# Antibody Fv variants against a Hyphomicrobiales acetyltransferase

Target acetyltransferase (residues written without a prefix): MTQTVQHDPSRHRFELAVDGETVFTEYRLTPGVITFLHTLTPPRLRGRGLAAIVVKAALDYARSEKLQVVPACWYVNEYIDTHPEFQDLRVQRAT

Starting Fv (heavy chain H: and light chain L:, each numbered sequentially): VH: EVQLVQSGAEVKKPGDSLKISCKGSGYTFKYQAIGWVRQKPGKGLEWMGIIISDFDFERYSPSSLGQVSISVDKSISTAYLQWSSLKASDTAMYYCARQEPDTEESNSGYALDYWGQGTLVTVSS VL: QSVLTQPPSVSAAPGQKVTISCSGSNSNIDDYYVSWYQQLPETAPKLLIYEDDKRPSGIPDRFSGSKSGTSATLGITGLQTGDEADYYCGTLDSSLDMTVFGTGTKVTVL

In silico complex, binder last:
Amino acid sequence: MTQTVQHDPSRHRFELAVDGETVFTEYRLTPGVITFLHTLTPPRLRGRGLAAIVVKAALDYARSEKLQVVPACWYVNEYIDTHPEFQDLRVQRAT
Amino acid sequence: EVQLVQSGAEVKKPGDSLKISCKGSGYTFKYQAIGWVRQKPGKGLEWMGIIISDFDFERYSPSSLGQVSISVDKSISTAYLQWSSLKASDTAMYYCARQEPDTEESNSGYALDYWGQGTLVTVSS
Amino acid sequence: QSVLTQPPSVSAAPGQKVTISCSGSNSNIDDYYVSWYQQLPETAPKLLIYEDDKRPSGIPDRFSGSKSGTSATLGITGLQTGDEADYYCGTLDSSLDMTVFGTGTKVTVL
């Protein structure tokens, strides 16, 4: 079974196709910063940990590209909060 | 129990500044996303922008960018919409709404689940 | 041209069914959840449907939502005079990077 997250830079998203549907997280880039805007898991695919697989791949990419992360998506924000290995990626507030 | 209470109606002239408010209550103010929606007389709903206070994230529609400022004071759970110089074309009803994420497993994308009562802004010479 | 297009009006007798279409594209309805809002006369909009077909607590099951491809539909069965309102679809749009609303549909009960 191949559950490989694909990065589609032209659509600004990381995605995983399962059973004819797609789990994805979307982003926008600015210099040195990746901002995650939306994470969507189709209802039939919920409860299987698929969003976590997609978000992990996206955060691994952010680290490999030396990008700071703005988690403007609730799911990505909670993922970072609960996974210490990614907390250093989060962009810090001036205050 | 969730409420968004907006400031009262305003009558202004072109060139005036204005700041209107939207105070939230009755829920835990964490990861709050507040959107602003404009409705010109006799017209439909037009999304203006969103602020997500815990991420210092703001986003504006193309028609609102550079025309208004969206801000929040987290200490009093209040969002603001502000003009430095009003135009007659700014005459509209302005709504704030909570754009809340859905579930722990997915972010369903900011449905506007609770709305303020609206602030009527009238700009005339 | 509006990103999400709805018929300007629909009407039916009490007890009948109406449907309201919301026509979009692969940058919005095809990829993202659709919500529907009811705006009664002189009032703020209210969330009616979220996640394409889910009803918030307190919304009767005579309101239903569905989506096929780039089009979404709101159905209202058992039409009542209290259903006279403007109805808007809403979703995210990836090409504009924002929330967009449909053009609105006025429902009239004959």
């Amino acid at each position: 079974m191949t559950q490989t997250v694909q990065h589609d830079p032209s659509r600004h998203r990381f995605e995983l196709a399962v059973d004819g549907e797609t789990v994805f997280t979307e982003y926008r880039l600015t210099p040195g910063v990746i901002t995650f805007l939306h994470t969507l898991t189709p209802p039939r695919l919920r409860g299987r940990g698929l969003a976590a697989i997609v978000v992990k791949a996206a955060l691994d990419y952010a680290r490999s590209e030396k990008l700071q992360v703005v988690p403007a998506c609730w799911y990505v924000n909670e993922y970072i909060d609960t996974h210490p290995e990614f907390q250093d990626l989060r962009v810090q507030r001036a205050t | 129990e969730v409420q968004l209470v907006q400031s009262g109606a305003e009558v202004k002239k072109p060139g005036d500044s204005l700041k209107i408010s939207c105070k939230g209550s009755g829920y835990t103010f964490k990861y709050q996303a507040i959107g602003w929606v404009r409705q010109k007389p006799g017209k439909g709903l037009e999304w203006m922008g969103i602020i997500i206070s815990d991420f210092d994230f703001e986003r504006y529609s193309p028609s609102s960018l550079g025309q208004v400022s969206i801000s929040v004071d987290k200490s009093i759970s209040t969002a603001y919409l502000q003009w430095s110089s009003l135009k007659a074309s700014d005459t509209a009803m302005y709504y704030c709404a909570r754009q809340e994420p859905d579930t722990e497993e997915s972010n369903s994308g900011y449905a506007l689940d609770y709305w303020g009562q609206g602030t009527l802004v009238t700009v005339s010479s | 041209q509006s990103v999400l297009t709805q018929p300007p009006s629909v009407s039916a007798a009490p007890g009948q069914k109406v449907t309201i279409s919301c026509s979009g594209s692969n940058s919005n309805i095809d990829d993202y959840y659709v919500s529907w809002y009811q705006q009664l006369p002189e009032t703020a909009p209210k969330l009616l449907i979220y996640e394409d077909d889910k009803r918030p607590s307190g919304i009767p099951d005579r309101f239903s939502g569905s989506k096929s491809g780039t089009s979404a539909t709101l159905g209202i069965t058992g039409l009542q005079t209290g259903d006279e309102a403007d109805y808007y679809c809403g979703t995210l749009d990836s090409s504009l990077d924002m929330t967009v609303f449909g053009t609105g549909t006025k429902v009239t009960v004959l």

Every structure and every effect on binding described here came from computation rather than experiment.

## CDR-H2, CDR-H3 and the light-chain loops

Were H:Ser53→Thr, H:Asp54→Glu and H:Asp56→Leu adopted, the target would be held about equally tightly, according to the prediction. Within CDR-H2, the salt bridge to the target's Arg93 passed from H:Asp56 to the longer H:Glu54, plausibly an even trade. H:Leu56 only grazed Ala94, and position 53 made no lasting contact either way. The starting design remained the parent sequence.

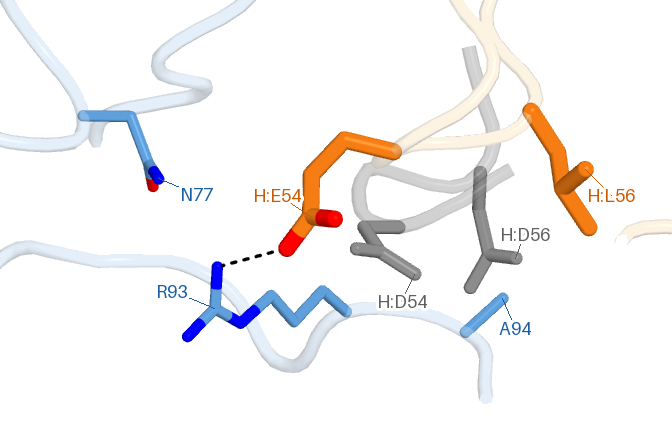
H:Asp56→Leu and H:Asp54→Glu near Asn77, Arg93 and Ala94, with old side chains in gray, new ones in orange and target residues in blue. Throughout, dashed lines are the polar contacts of just the one model drawn; the text follows the consensus of the predictions, so the two can differ.

In the variant with H:Asp54→Glu, H:Ser106→Gly and H:Gly109→Gln, the predicted interaction was preserved. H:Glu54 again paired with Arg93. In CDR-H3, position 106 traded a faint contact with Arg46 for one with Thr39, while H:Gln109 brushed His38 and Leu40. The mutations were not kept.

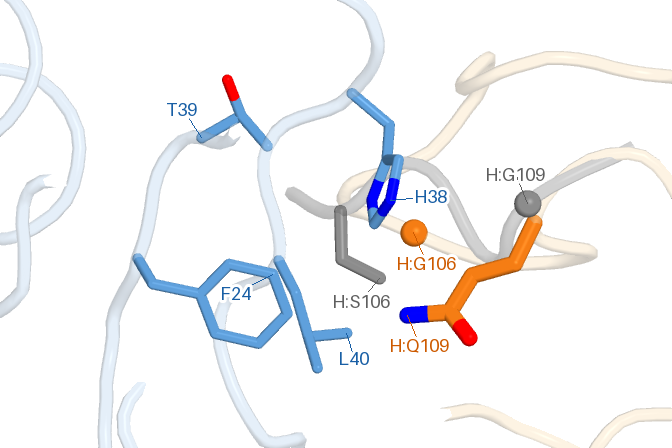
H:Ser106→Gly and H:Gly109→Gln near His38, Thr39 and Leu40, with the old binder laid onto the new pose.

With H:Asp54→Tyr and L:Tyr33→His, the binder's computed hold was weaker. No reliable binding arrangement emerged, so the new contacts were unknown. H:Asp54 had only skimmed Arg93, whereas L:Tyr33 in CDR-L1 had rested against Leu40 and Pro43 and hydrogen-bonded to Arg46. Histidine's shorter reach may have mattered, but neither mutation was tested alone.

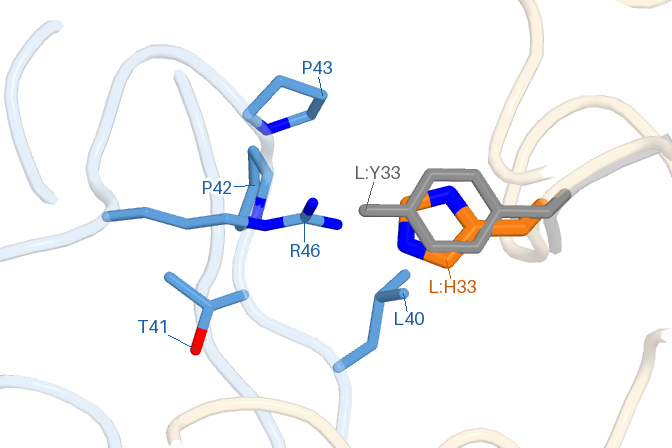
L:Tyr33→His beside Leu40, Thr41, Pro43 and Arg46.

Adopting H:Phe57→Met, H:Ser106→Gly and L:Ser94→Val would leave the target held more weakly, the modelling suggested. The placement of this variant was also uncertain. H:Phe57 had covered Thr35, Leu37 and Ala72, a largely nonpolar patch that may suit a flat ring better than flexible methionine. L:Ser94 had bonded to Arg28 through its backbone, which valine could in principle also do.

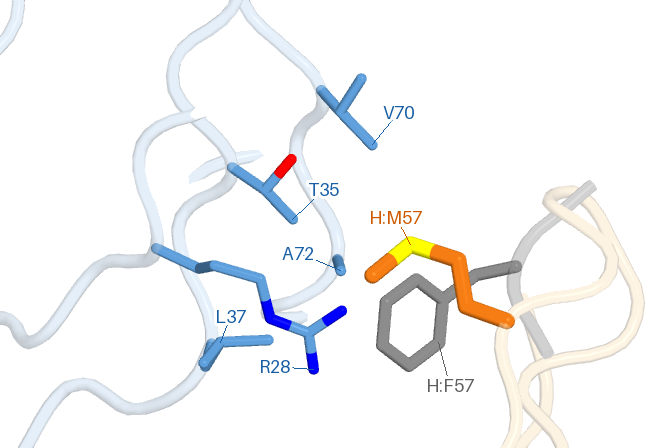
H:Phe57→Met among Thr35, Leu37, Val70 and Ala72.

In the variant combining H:Asp56→Leu, H:Ser106→Gly and H:Gly109→Gln, the predicted interaction was strengthened. H:Leu56 gave up the Arg93 salt bridge and settled against Ala94. H:Gly106 moved from Arg46 to light contacts with Thr39 through Thr41, Ala51 and Tyr75, and H:Gln109 skimmed His38 through Leu40. Nearby, H:Glu105 gained a hydrogen bond to the Gly49 backbone and contact with Tyr75, so glycine may have let the loop sit closer. All three mutations had appeared in neutral variants, suggesting that the combination mattered. This became the parent sequence.

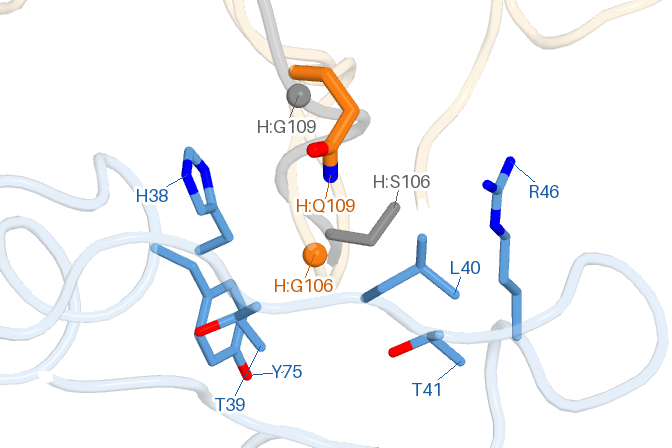
H:Ser106→Gly and H:Gly109→Gln alongside His38, Thr39, Leu40, Thr41 and Tyr75.

## The faces around Pro71 and His38

With H:Phe55→Tyr, H:Phe57→Tyr and L:Tyr32→His, the binder's modelled hold was weaker. H:Tyr55 stayed against Pro71 and Asn77, H:Tyr57 reached Thr35 and Leu37 as well as Ala72, and L:His32 kept the hydrogen bond to Glu26. These contacts did not explain the decline, although elsewhere the bonds from H:Glu105 to Gly49 and from L:Tyr33 to Thr41 disappeared.

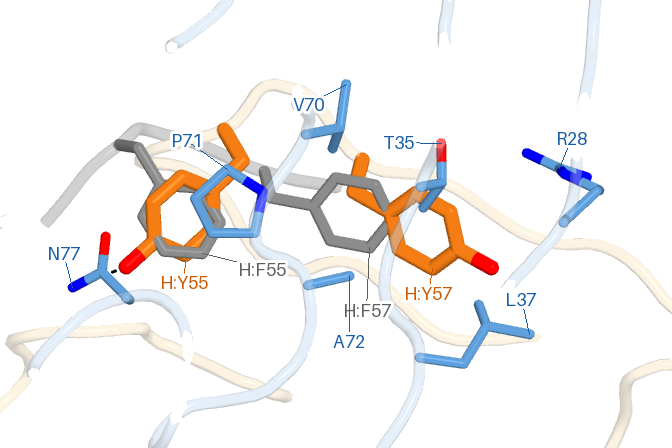
H:Phe55→Tyr and H:Phe57→Tyr near Thr35, Leu37, Pro71, Ala72 and Asn77.

Were H:Asp54→Ser, H:Phe55→Trp and H:Gly106→Met adopted, the target would be expected to be held more weakly. H:Ser54 remained peripheral, and H:Trp55 added hydrogen bonds to Asn77 and the Pro71 backbone. H:Met106, however, merely brushed Arg46. Although H:Asp102 picked up Thr39, H:Glu105 lost Gly49 and Tyr75, and L:Tyr33 lost Thr41. A bulky residue at 106 may have displaced CDR-H3, outweighing the tryptophan's gains.

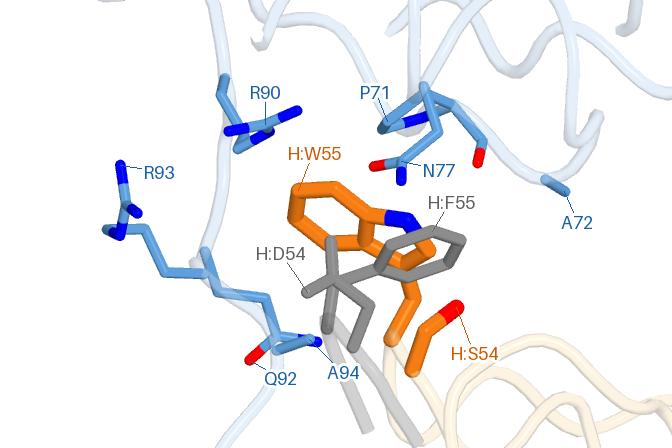
H:Phe55→Trp and H:Asp54→Ser near Pro71, Asn77 and Arg93.

In the variant with H:Glu58→Asp and L:Leu92→Ala, the computed interaction was weakened. Position 58 made no lasting contact before or after. In CDR-L3, leucine had leaned on His38, which alanine scarcely reached, so lost packing was a plausible cause. H:Glu105 also shifted from Gly49 toward Thr41 and Arg46, and the framework's H:Lys74 came near the like-charged Arg93.

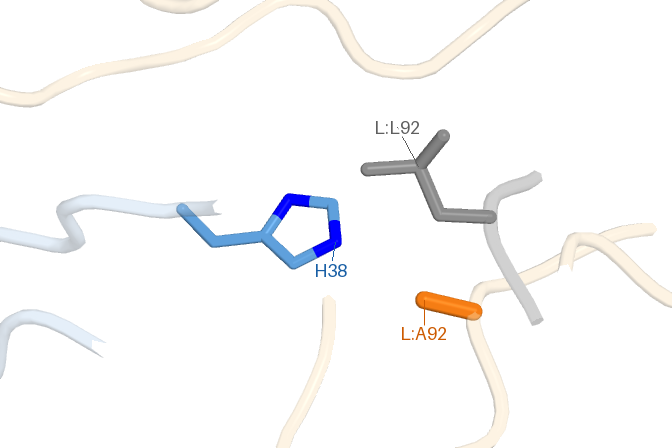
L:Leu92→Ala opposite His38.

With H:Tyr31→Asp, H:Phe55→Tyr and L:Tyr33→Trp, the binder's predicted hold was weaker. H:Asp31 in CDR-H1 still met Trp74, and H:Tyr55 added a hydrogen bond to Asn77. L:Trp33, lacking tyrosine's hydroxyl, lost the bonds to Arg46 and the Thr41 backbone and only grazed Leu40. That looked the likeliest cost, though it was not isolated.

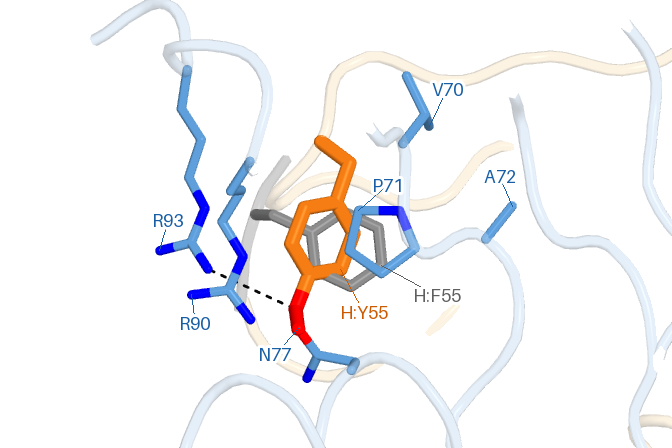
H:Phe55→Tyr near Pro71, Asn77, Arg90 and Arg93.

## CDR-H3 and the Arg28 contact

Adopting H:Tyr110→Phe and L:Asp97→His would leave the target held far more weakly, by the calculation. No dependable model of the complex resulted. H:Tyr110 had lain loosely along Ala72, Cys73 and Trp74, while L:Asp97 had formed a salt bridge with Arg28, on a target strand. Histidine could not supply that negative charge.

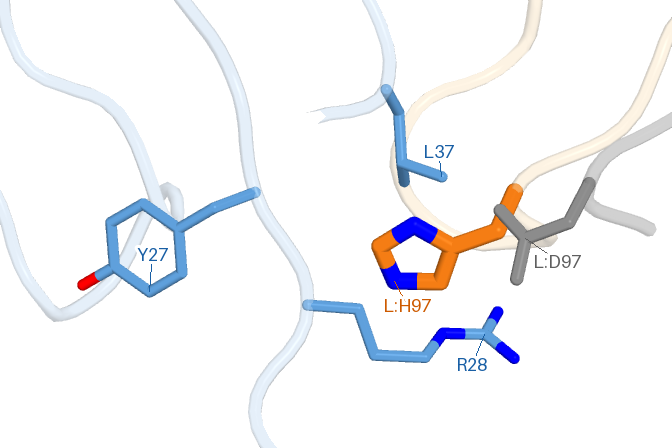
L:Asp97→His near Tyr27, Arg28 and Leu37.

In the variant with H:Glu104→Arg and H:Tyr110→Phe, the modelled interaction was weakened. Position 104, previously clear of the target, now brought a positive charge to the edge of Arg46. H:Phe110 left Ala72 through Trp74 for His38. Either change could have been responsible. The milder decline hinted that losing L:Asp97 had contributed to the preceding variant's large one.

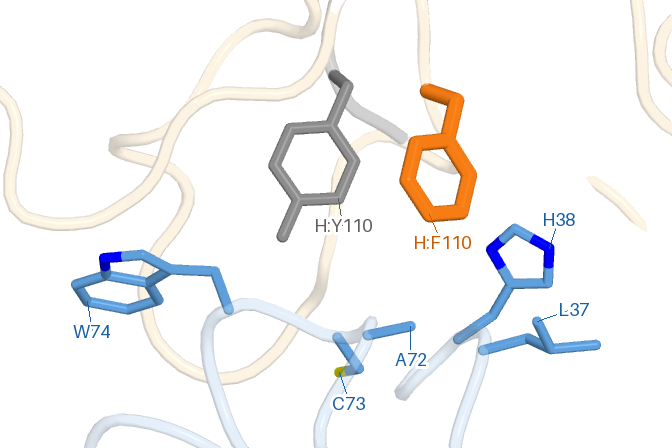
H:Tyr110→Phe among Leu37, His38, Ala72 and Trp74.

## The target's C-terminal loop and the His38 strand

With H:Phe55→Tyr and H:Gln99→Glu, the binder's computed hold was stronger. Where phenylalanine had touched Pro71 and Asn77, tyrosine lay against Pro71, Arg90 and Arg93 and hydrogen-bonded to Asn77 and Arg90. Its hydroxyl appeared to suit this polar rim. Position 99 made no lasting contact, but H:Asn107 gained a bond to the Thr41 backbone. Since H:Tyr55 had also featured in two weaker variants, an indirect contribution from H:Glu99 remained possible. Both mutations entered the parent sequence.

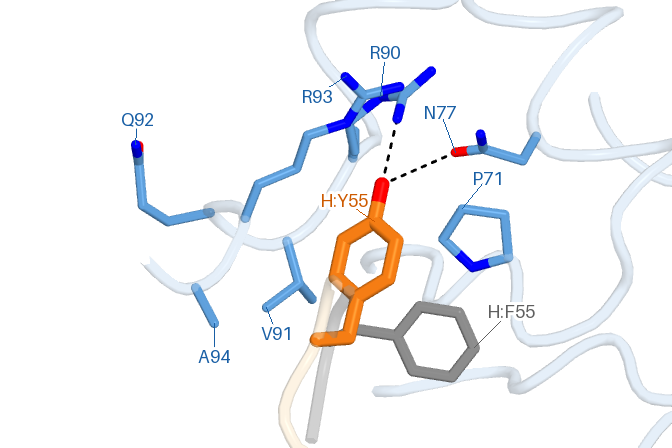
H:Phe55→Tyr near Pro71, Asn77, Arg90 and Arg93, with the old binder laid onto the new pose.

Were H:Ala33→Val and L:Leu92→Trp adopted, the target would be held more tightly, according to the prediction. Position 33 stayed out of contact. L:Trp92 met His38 as leucine had, but with a broad aromatic face, and H:Tyr55 additionally reached Val91. Together with the alanine result, this suggested that His38 favored a large partner, though valine may have helped indirectly. Both were carried forward.

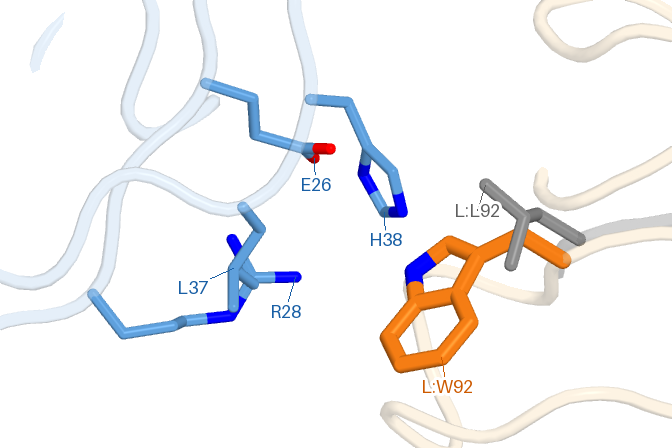
L:Leu92→Trp near Glu26, Arg28, Leu37 and His38.

In the variant with H:Asp54→Glu, H:Glu104→Gly and H:Asp113→Tyr, the predicted interaction was strengthened. H:Glu54 kept its backbone bond with Ala94 and added a salt bridge to Arg93. H:Gly104 surrendered a salt bridge to Arg46 that had formed in the parent sequence, and position 113 stayed off the target. H:Arg59 gained Leu37 and H:Ser108 gained Tyr75, while H:Tyr55 lost its bonds to Arg90 and Arg93. H:Glu54 had twice appeared in neutral variants, so any benefit probably depended on its context. This became the parent sequence.

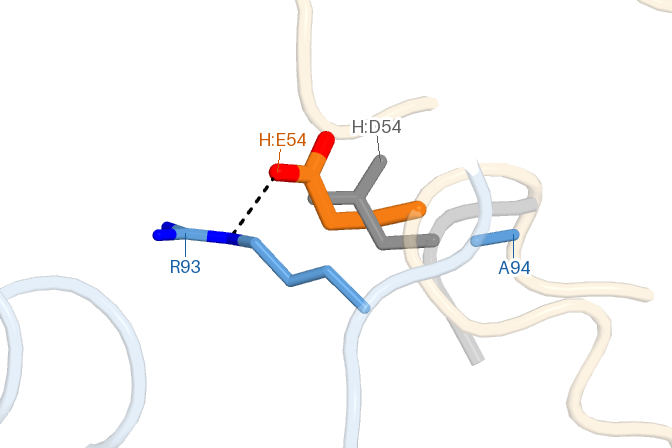
H:Asp54→Glu beside Arg93 and Ala94.

With H:Phe57→Gly and H:Gly104→Tyr, the binder's modelled hold was far weaker. Glycine abandoned the ring's contacts with Thr35, Val70 and Ala72, while H:Tyr104 only brushed Tyr75 instead of Arg46. Backbone-directed bonds from H:Tyr31 to Pro71 and Cys73, and from H:Glu54 to Ala94, also vanished. The ring had probably helped seat both CDR-H1 and CDR-H2.

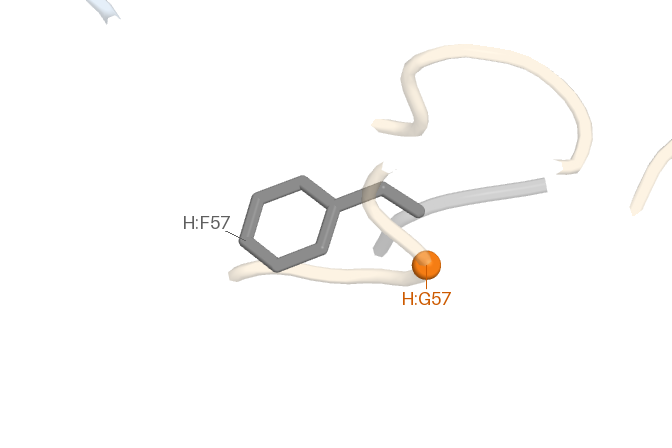
H:Phe57→Gly, with the old binder laid onto the new pose and no target residue close enough to draw.

Adopting H:Leu56→Met and H:Gln109→Thr would be expected to leave the target held more weakly. Methionine preserved the contact with Ala94, but the shorter threonine no longer reached His38. Despite gains elsewhere, H:Asn107 lost Thr41, H:Ser108 lost Tyr75 and H:Arg59 lost Leu37. Glutamine may have helped keep CDR-H3 in position.

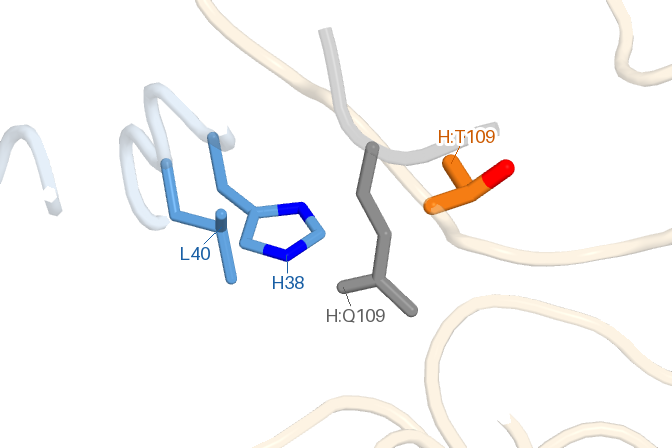
H:Gln109→Thr near His38 and Leu40.

## The whole interface

The best design was the parent sequence established by H:Asp54→Glu, H:Glu104→Gly and H:Asp113→Tyr. It was predicted to bind far better than the start, with a confidently modelled interface.

Final sequence: VH: EVQLVQSGAEVKKPGDSLKISCKGSGYTFKYQVIGWVRQKPGKGLEWMGIIISEYLFERYSPSSLGQVSISVDKSISTAYLQWSSLKASDTAMYYCAREEPDTGEGNSQYALYYWGQGTLVTVSS VL: QSVLTQPPSVSAAPGQKVTISCSGSNSNIDDYYVSWYQQLPETAPKLLIYEDDKRPSGIPDRFSGSKSGTSATLGITGLQTGDEADYYCGTWDSSLDMTVFGTGTKVTVL

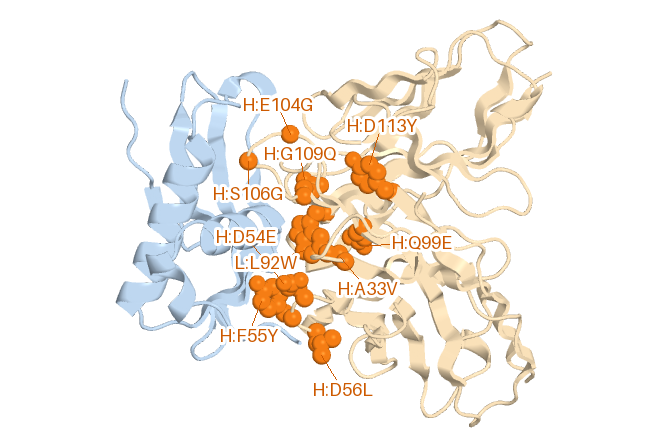
The final complex, with the target in pale blue, the binder in pale orange and side chains that differ from the start as orange spheres.

Because mutations came in groups, each preference was an inference. On the heavy chain, the predictions favored H:Phe57 on the nonpolar patch at Val70 and Ala72, H:Tyr55 between Pro71, Asn77 and the C-terminal loop, and H:Tyr31 beside Trp74. Next to them, H:Leu56 met Ala94 and H:Glu54 supplied the acid for Arg93. In CDR-H3, they favored glycine at H:106, the long polar H:Gln109 against His38 and a retained H:Tyr110, with the loop hydrogen-bonding to Thr39 and Thr41.

On the light chain, they favored a large side chain at L:92 over His38, L:Tyr33 bridging Thr41 and Arg46, and L:Tyr32 at Glu26. Acids answered the target's arginines: L:Asp97 at Arg28 and the never-varied L:Asp31 at Arg11 and Arg13 and L:Glu51 at Arg46.

The predictions argued against stripping the ring from H:57, adding bulk at H:106, shortening H:109 or L:92, replacing L:Tyr33, bringing positive charge toward Arg46 and removing the acid facing Arg28.